# Mutations in an antibody Fv directed at the phosphatase SixA

The antibody covers a surface of mixed character on SixA, a putative phosphohistidine phosphatase from Calditerrivibrio nitroreducens. One side, built mostly from loops, is rich in charged residues and faces the heavy chain. The other, where short helical stretches and a loop expose nonpolar side chains, faces the light chain. All structures here, and every verdict on whether a mutation helps, harms or leaves binding unchanged, come from computation rather than measurement.

Target sequence: MKVYFIRHAIAMEREEWKDDDLKRPLTKDGIKKFKSFFKKISRSLKKPDLLIASEAERSIATAKIIARIYDIDYKIDNRINPGADIMQYKLLLDEMADNNINSVAIVGHEPDLSNFISFYIAETALSLKLKKGAIVYVKDKVLYGLIQPDLI

Starting Fv: VH: EVQLVQSGAEVKKPGESLKISCKGSGYTDDDVVIGWVRQMPGKGLEWMGVIYPDESFIRYSPSFQGQVTISADKSISTAYLQWSSLKASDTAMYYCARNDGEYDGNYNTILLGVWGKGTTVTVSS VL: QSVLTQPPSASGTPGQRVTISCSGSSSNSRSILFYWYQQLPGTAPKLFIYRDDERPSGVPDRFSGSKSGTSASLAISGLRSEDEADYYCAAFYLPKFLFVFGTGTKVTVL

Co-folded model of the target and the binder:
Amino acid sequence: MKVYFIRHAIAMEREEWKDDDLKRPLTKDGIKKFKSFFKKISRSLKKPDLLIASEAERSIATAKIIARIYDIDYKIDNRINPGADIMQYKLLLDEMADNNINSVAIVGHEPDLSNFISFYIAETALSLKLKKGAIVYVKDKVLYGLIQPDLI
Amino acid sequence: EVQLVQSGAEVKKPGESLKISCKGSGYTDDDVVIGWVRQMPGKGLEWMGVIYPDESFIRYSPSFQGQVTISADKSISTAYLQWSSLKASDTAMYYCARNDGEYDGNYNTILLGVWGKGTTVTVSS
Amino acid sequence: QSVLTQPPSASGTPGQRVTISCSGSSSNSRSILFYWYQQLPGTAPKLFIYRDDERPSGVPDRFSGSKSGTSASLAISGLRSEDEADYYCAAFYLPKFLFVFGTGTKVTVL
């Protein structure tokens, strides 16, 4: 199974946001940068069978950009919410495999993404740096790429 | 060169609230992780919890869950440790520590690499 | 809670090798990374070993870490008077995101 682990795009600073953190939005600049980045990547990275966001607005908004570029739908799953038990990522991926899903994209949060990816591909901690909007491409637990927005 | 500057010593009575601070460079960096460590007089080190300010992620040690509040203000590069009602048993040295910088590149596996000098908290009637 | 057990003390004469053990009381974690910290009297701890056996810049190469299963060891070769300190192991448990200190070992140089 192919998995695209995606860190949400640039959001407003937490200290500037006075409402529920789950409602904290992406910045206008963050949306623009992620759109430009993902349009370039989508030329080579095939659309997933399933696209999943957390309940956080910053994850949902990032997923909406991806969904529009690929002309696909997205789903929301609270098992990948910020601060969730990272073994919930494993349960989610196991369900996708049991349902014969060949590829899935997950828009998640740090440090949960780095910790889960490390566990998933190596069963140990790895030296990973995922900037906002970064994509980790994994196939059958093999790392194929880590793509940072500022590298392209 | 990069240092964590902790707030000064505190002398308090039981039942009072307290918020101590840890200021440093790099809290505006999206890969900073700040931990808090207690050391009671003549005792060993105890990990209290950790905050990842960029994502508002907080993880407490089970022993400290519900006993303290860890928070941060990324705009002023400051992390906080807070009690709503101090006890005499809270008398201790409190250290903050962060992951060991950008040159290490592995903030998710290297916790408590750079330490503050500590804040002494004394709680007595 | 998980406890990392260390001997309460260790000693040697200058030039000797001192080894400190660190062992977990429970094996509920699949992936463990070990750390070692030196604490000189009246000072904050300092990182000496990370990821089982790696040294930060500025830590002498006479300090070495190792891992065996759920246990870790710190070796100090060529013991010097300035090595007299408390030494703590610590472990990071993946995927639980749990960090735990050992009970501590006082090293005395005779």

Residues are numbered sequentially along each chain, not by an antibody scheme. In the starting model, the second heavy-chain binding loop (CDR-H2) lies against target Arg7, His8, Arg14, Arg58, Glu110 and Pro111. The third light-chain loop (CDR-L3) covers target Ile86, Met87, Asn115 and Phe119. Each mutant is made from and compared with the working design, the best one so far, which is initially the starting Fv.

## 1. Heavy-chain Asp30, Tyr52 and Ser56

A heavy-chain mutant with glutamine in place of Asp30, arginine in place of Tyr52 and glycine in place of Ser56 scores below the starting design. Originally, Asp30 only grazes target Arg7 and Lys132, Tyr52 rests on target Glu110 and Pro111, and Ser56 hydrogen-bonds to target Arg14. The mutant cannot be placed reliably on the target, so its contacts are unknown. Exchanging an aromatic ring for a positive charge near a basic surface is a plausible cost, but no single mutation can be blamed.

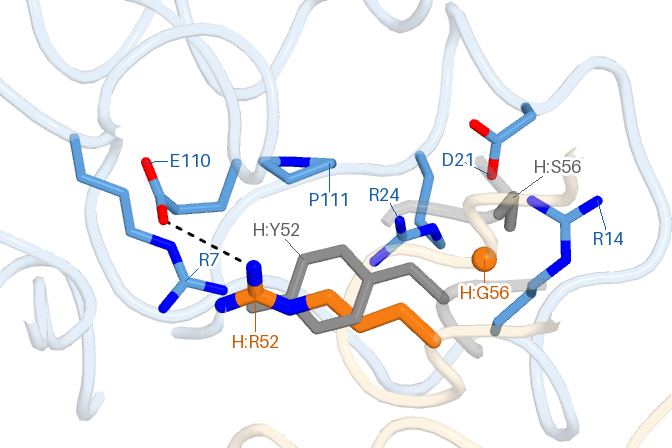
Arginine in place of heavy-chain Tyr52 and glycine in place of Ser56 near target Arg14, Glu110 and Pro111, with old side chains gray, new ones orange and target residues blue. Dashes in these pictures mark polar contacts in a single prediction; only those that persist from model to model count as bonds in the text.

## 2. Light-chain Leu94

Lysine in place of light-chain Leu94 is predicted to impair binding severely. The leucine, in CDR-L3, sits among target Asn115, Phe119, Thr124 and Ala125, whereas the lysine mutant yields no dependable model of the complex. The likely difficulty is that lysine brings a charge into a site lined by uncharged side chains. The starting Fv remains the working design.

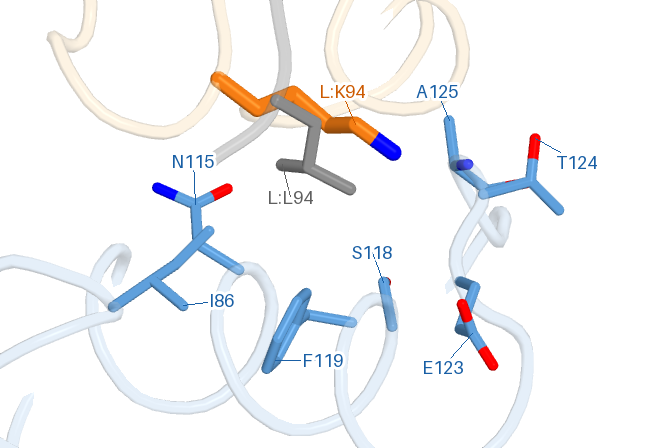
Lysine in place of light-chain Leu94, with target Asn115, Phe119, Thr124 and Ala125.

## 3. Heavy-chain Ser56

With leucine in place of heavy-chain Ser56, predicted binding is stronger. This CDR-H2 position gives up its hydrogen bond to target Arg14 and instead packs against both Arg14 and Asp21. Charged residues also have nonpolar stems, and covering them may be worth more than a hydrogen bond that water can replace. The gain comes despite some lost packing elsewhere, including that of heavy-chain Glu55 on target Glu110 and light-chain Phe97 on target Pro111. Leu56 enters the working design.

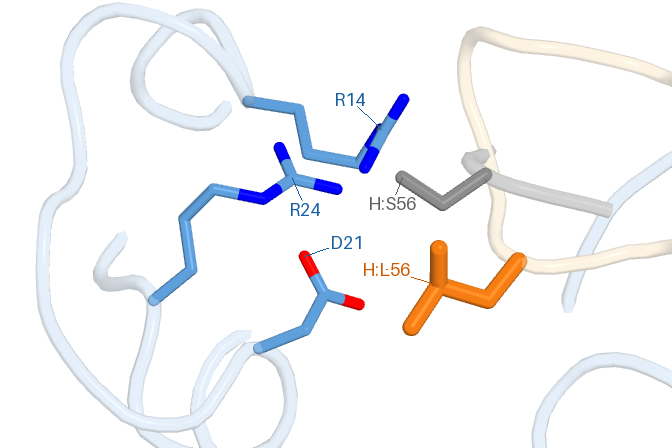
Leucine in place of heavy-chain Ser56, beside target Arg14, Asp21 and Arg24.

## 4. Light-chain Pro95

Valine in place of light-chain Pro95 is computed to be favorable. The proline touches target Ile86, Met87 and Phe119, while the valine retains only Phe119. The adjacent light-chain Leu94, however, gains packing that includes target Ile86 and Ser118. Removing the proline's backbone constraint may let CDR-L3 settle more closely, so that the benefit appears at the neighboring residue. Val95 is carried forward.

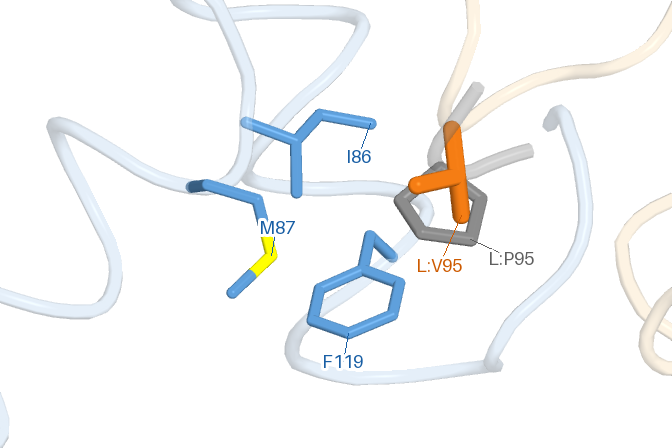
Valine in place of light-chain Pro95, with target Ile86, Met87 and Phe119.

## 5. Light-chain Leu94

Methionine in place of light-chain Leu94 scores about level with the working design. It preserves the leucine's packing on target Ile86, Ser118, Phe119, Thr124 and Ala125, though not on Asn115. Backbone hydrogen bonds from light-chain Arg30 to target Thr124 and from light-chain Ser31 to target Glu123 also disappear. The site appears to accept another nonpolar side chain of similar size, but with no advantage shown, leucine stays.

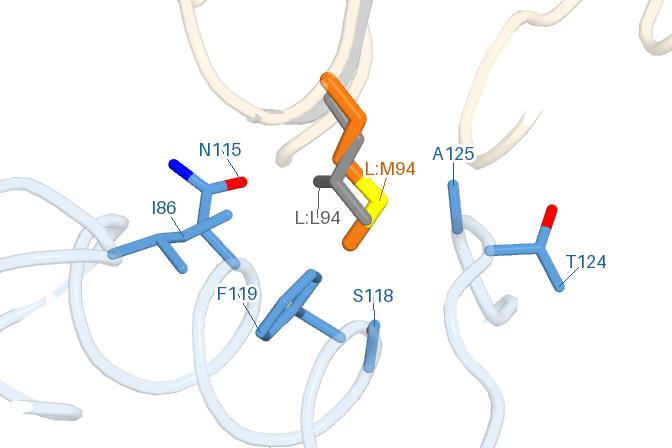
Methionine in place of light-chain Leu94, among target Ile86, Ser118, Phe119 and Thr124.

## 6. Light-chain Arg51

The mutant with histidine in place of light-chain Arg51 is a poorer predicted binder. The arginine, in CDR-L2, hydrogen-bonds to the backbone of target Ala125, while the shorter histidine only brushes target Ser127. Light-chain Leu94 also loses its packing on Ala125. A new hydrogen bond from heavy-chain Asn108 to the backbone of target Ser114 apparently fails to offset the looser hold on Ala125, and arginine is retained.

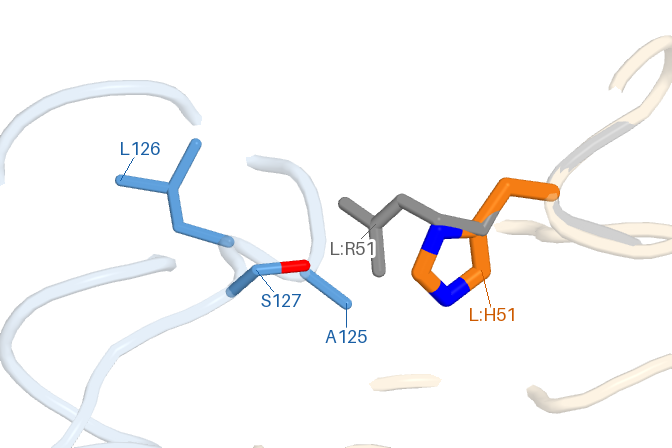
Histidine in place of light-chain Arg51, near target Ala125, Leu126 and Ser127.

## 7. Heavy-chain Val33 with light-chain Leu33 and Leu94

Phenylalanine in place of heavy-chain Val33, isoleucine in place of light-chain Leu33 and methionine in place of light-chain Leu94 are together predicted to improve binding. The valine, in CDR-H1, has no consistent target contact, but the larger phenylalanine reaches target Pro111, and aromatic rings generally stack well on proline. Ile33 lies on target Ala125 as the leucine does. Met94 keeps target Ser118, Phe119 and Thr124 but releases Ile86, Asn115 and Ala125.

Elsewhere, heavy-chain Asp29 and Asp31 gain salt bridges to target Lys129 and Arg7, respectively, and light-chain Val95 reaches target Met87. Heavy-chain Tyr107 leaves Pro111, and the backbone hydrogen bonds lost in mutant 5 are lost here too. This comparison alone cannot divide the credit, and all three mutations join the working design.

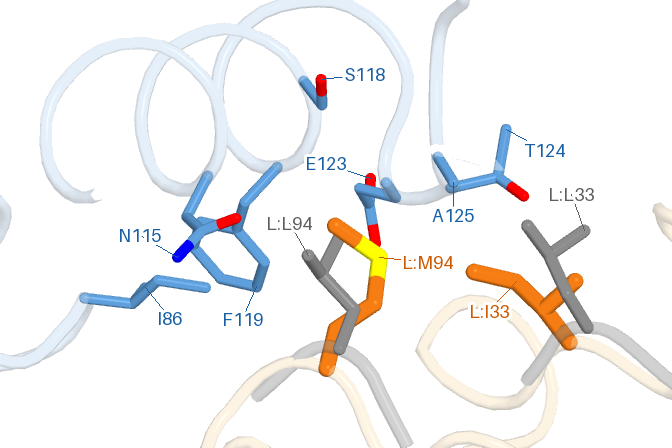
Methionine in place of light-chain Leu94 and isoleucine in place of light-chain Leu33, with target Ser118, Phe119, Thr124 and Ala125.

## 8. Light-chain Arg51

In the updated working design, histidine in place of light-chain Arg51 leaves predicted binding essentially unchanged. The arginine now hydrogen-bonds to target Ser127, and the histidine exchanges that bond for packing on target Ala125. Unlike in mutant 6, it finds a substitute contact, which may explain why the same mutation fares differently in different surroundings. It is not adopted.

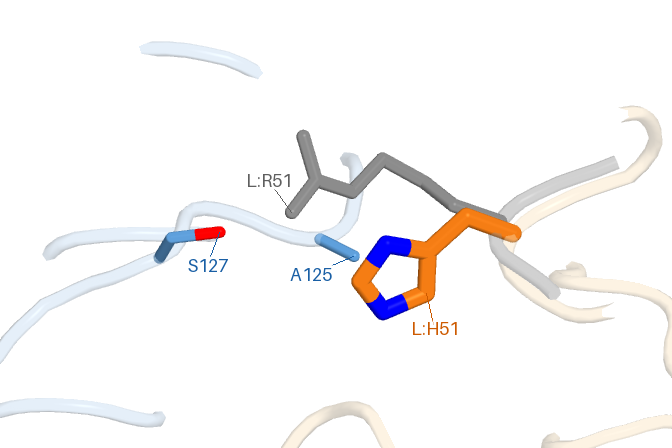
Histidine in place of light-chain Arg51, with target Ala125 and Ser127.

## 9. Heavy-chain Glu55

Predicted binding is much weaker with valine in place of heavy-chain Glu55. Although close to the like-charged target Asp21, this CDR-H2 glutamate hydrogen-bonds to target His8 and forms salt bridges with Arg24 and Arg58. Valine can do neither and simply leans on target Glu110. The salt bridges gained in mutant 7 also vanish, although heavy-chain Asp30 acquires one with target Lys129. Leaving the basic pocket without a polar partner is the probable cost, and Glu55 is kept.

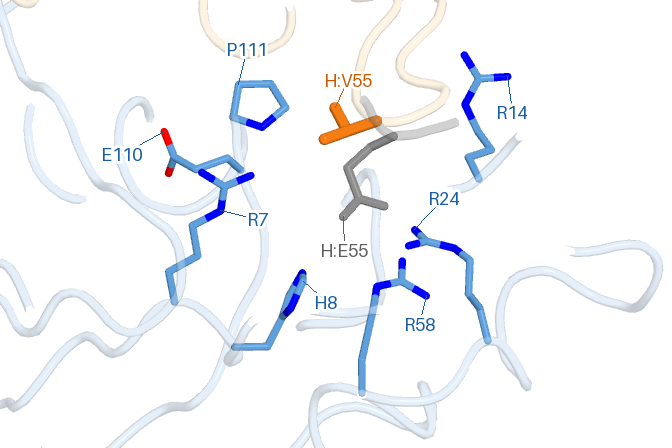
Valine in place of heavy-chain Glu55, with target His8, Arg24, Arg58 and Glu110.

## 10. Heavy-chain Tyr52

Glutamate in place of heavy-chain Tyr52 scores far below the working design. The tyrosine covers target Glu110 and Pro111, whereas the glutamate finds no lasting contact and may be repelled by Glu110. Neighboring contacts shift as well: heavy-chain Glu55 trades target Arg24 for Arg7, and heavy-chain Leu56 leaves target Asp21. Despite the arginines nearby, this position seems to call for a packing surface, and tyrosine remains.

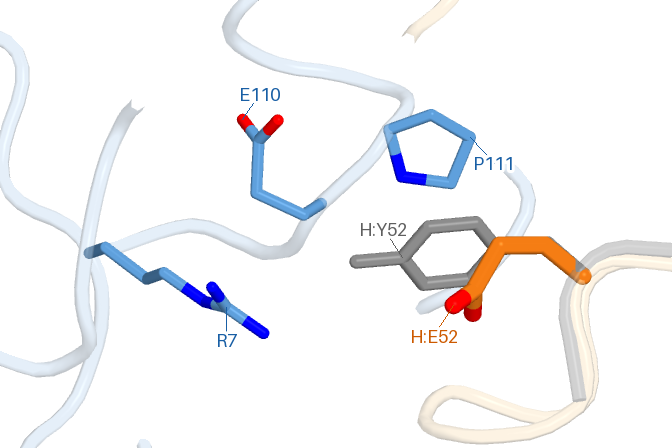
Glutamate in place of heavy-chain Tyr52, near target Arg7, Glu110 and Pro111.

## 11. Heavy-chain Glu55

Glutamine in place of heavy-chain Glu55 is computed to be roughly neutral. The salt bridges and the bond to target His8 are lost, but so is the charge conflict with target Asp21. Glutamine hydrogen-bonds to target Arg58 and touches Pro82, while heavy-chain Asn108 gains contacts with target Ser114 and Ser118. Set against valine, this suggests that a polar group of the same reach can suffice without a charge. The working design keeps glutamate.

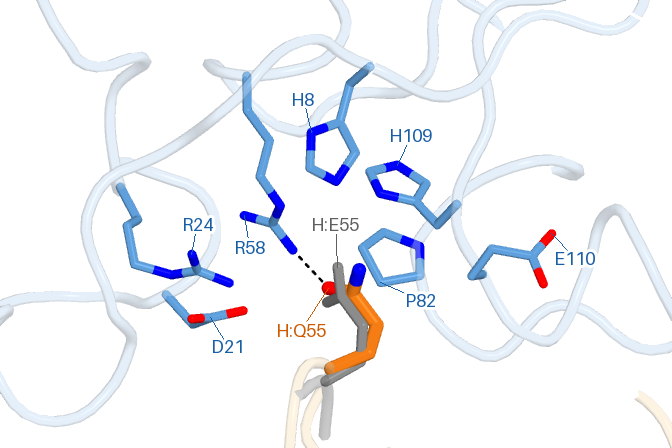
Glutamine in place of heavy-chain Glu55, with target His8, Asp21, Arg24, Arg58 and Pro82.

## 12. Heavy-chain Arg59 with light-chain Arg30 and Ile33

Combining asparagine in place of heavy-chain Arg59, phenylalanine in place of light-chain Arg30 and leucine in place of light-chain Ile33 gives a much poorer predicted binder. Arg59, in CDR-H2, hydrogen-bonds to the backbone of target Gly83, while the shorter asparagine makes no stable contact. In CDR-L1, Phe30 packs against target Phe119 and Glu123 but lacks the arginine's salt bridge to Glu123, and position 33 still touches target Ala125. The arginines' lost polar contacts are a likely cause, though their separate effects are unresolved. None of these mutations is kept.

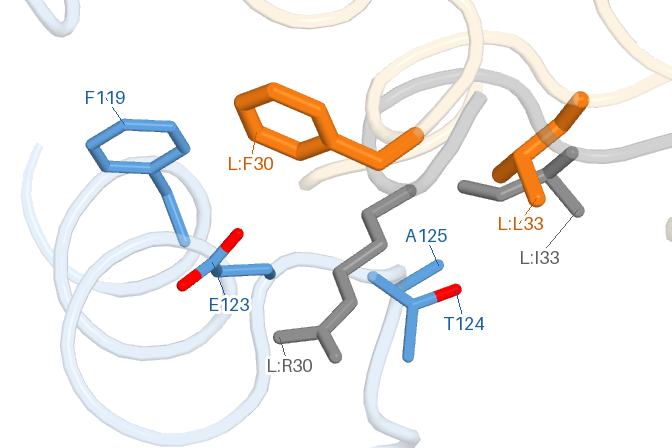
Phenylalanine in place of light-chain Arg30 and leucine in place of light-chain Ile33, with target Phe119, Glu123 and Ala125.

## 13. Light-chain Ile33

On its own, leucine in place of light-chain Ile33 makes little difference to predicted binding. Either isomer rests on target Ala125, and in the mutant light-chain Met94 also reaches target Ile86. This points to one or both arginine replacements as the source of the decline in mutant 12. Together with mutant 5, it also suggests, without a direct test, that heavy-chain Phe33 underlies the gain in mutant 7. Isoleucine stays.

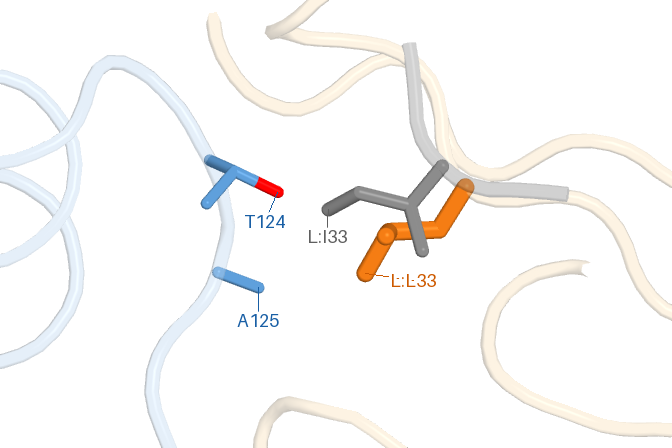
Leucine in place of light-chain Ile33, beside target Thr124 and Ala125.

## 14. Heavy-chain Glu55

Tyrosine in place of heavy-chain Glu55 is computed to be strongly unfavorable. The polar contacts with target His8, Arg24 and Arg58 give way to packing on Glu110 and Pro111. Heavy-chain Phe33 loses its own contact with Pro111, and the salt bridges gained in mutant 7 again disappear. The bulky ring seems both to leave the pocket unsatisfied and to compete for surface already covered. The working design is unchanged.

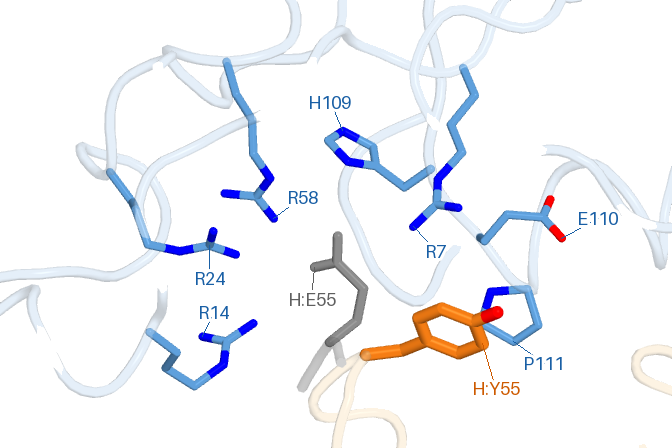
Tyrosine in place of heavy-chain Glu55, with target Arg24, Arg58, Glu110 and Pro111.

## 15. Light-chain Phe97

Methionine in place of light-chain Phe97 is predicted to impair binding. Both side chains lie against target Asn115 from CDR-L3, and heavy-chain Asn108 even gains hydrogen bonds to target Ser118 and the Ser114 backbone. The contacts therefore do not explain the decline. Phenylalanine is retained.

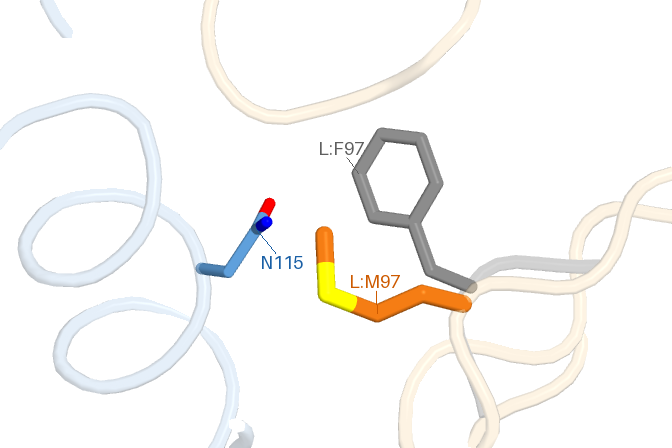
Methionine in place of light-chain Phe97, next to target Asn115.

## 16. Heavy-chain Pro53

With leucine in place of heavy-chain Pro53, the mutant scores about the same as the working design. The backbone of this CDR-H2 proline hydrogen-bonds to target Arg14, while the leucine makes only glancing contact with it. That bond appears dispensable, but the mutation offers no predicted gain and is left out.

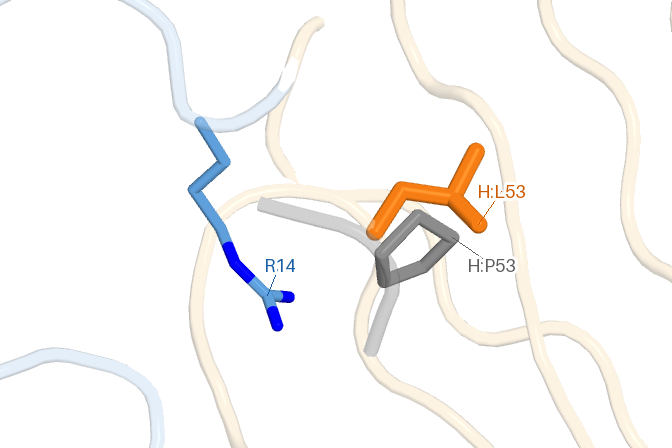
Leucine in place of heavy-chain Pro53, near target Arg14.

## The final design and what the surface favors

The best design is mutant 7, a far better predicted binder than the starting Fv, with a confidently modelled interface. It carries heavy-chain Phe33 and Leu56 and light-chain Ile33, Met94 and Val95.

Final Fv: VH: EVQLVQSGAEVKKPGESLKISCKGSGYTDDDVFIGWVRQMPGKGLEWMGVIYPDELFIRYSPSFQGQVTISADKSISTAYLQWSSLKASDTAMYYCARNDGEYDGNYNTILLGVWGKGTTVTVSS VL: QSVLTQPPSASGTPGQRVTISCSGSSSNSRSIIFYWYQQLPGTAPKLFIYRDDERPSGVPDRFSGSKSGTSASLAISGLRSEDEADYYCAAFYMVKFLFVFGTGTKVTVL

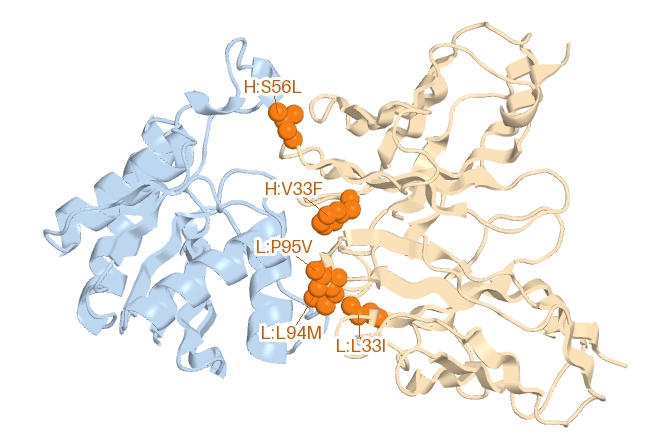
The final complex, with the target pale blue, the binder pale orange and side chains that differ from the start shown as orange spheres.

On the charged side, the predictions favor glutamate or glutamine at heavy-chain position 55, reaching target Arg58, and strongly disfavor valine or tyrosine there. They favor tyrosine over glutamate at heavy-chain 52, covering target Glu110 and Pro111, probably supported by phenylalanine at heavy-chain 33. At heavy-chain 56, leucine lying across target Arg14 and Asp21 is preferred to serine. Heavy-chain Asp29, Asp31 and Asp54 add modelled salt bridges, although their contribution is untested.

On the nonpolar side, the predictions favor leucine or methionine at light-chain 94 and valine at 95 against target Phe119, phenylalanine at light-chain 97, and leucine or isoleucine at light-chain 33 against target Ala125. They argue against lysine at light-chain 94 and against jointly replacing heavy-chain Arg59 and light-chain Arg30, while histidine at light-chain 51 at best matches arginine. Overall, they favor a binder that keeps a polar partner in the basic pocket and covers target Pro111 and Phe119 with well-fitted, uncharged side chains.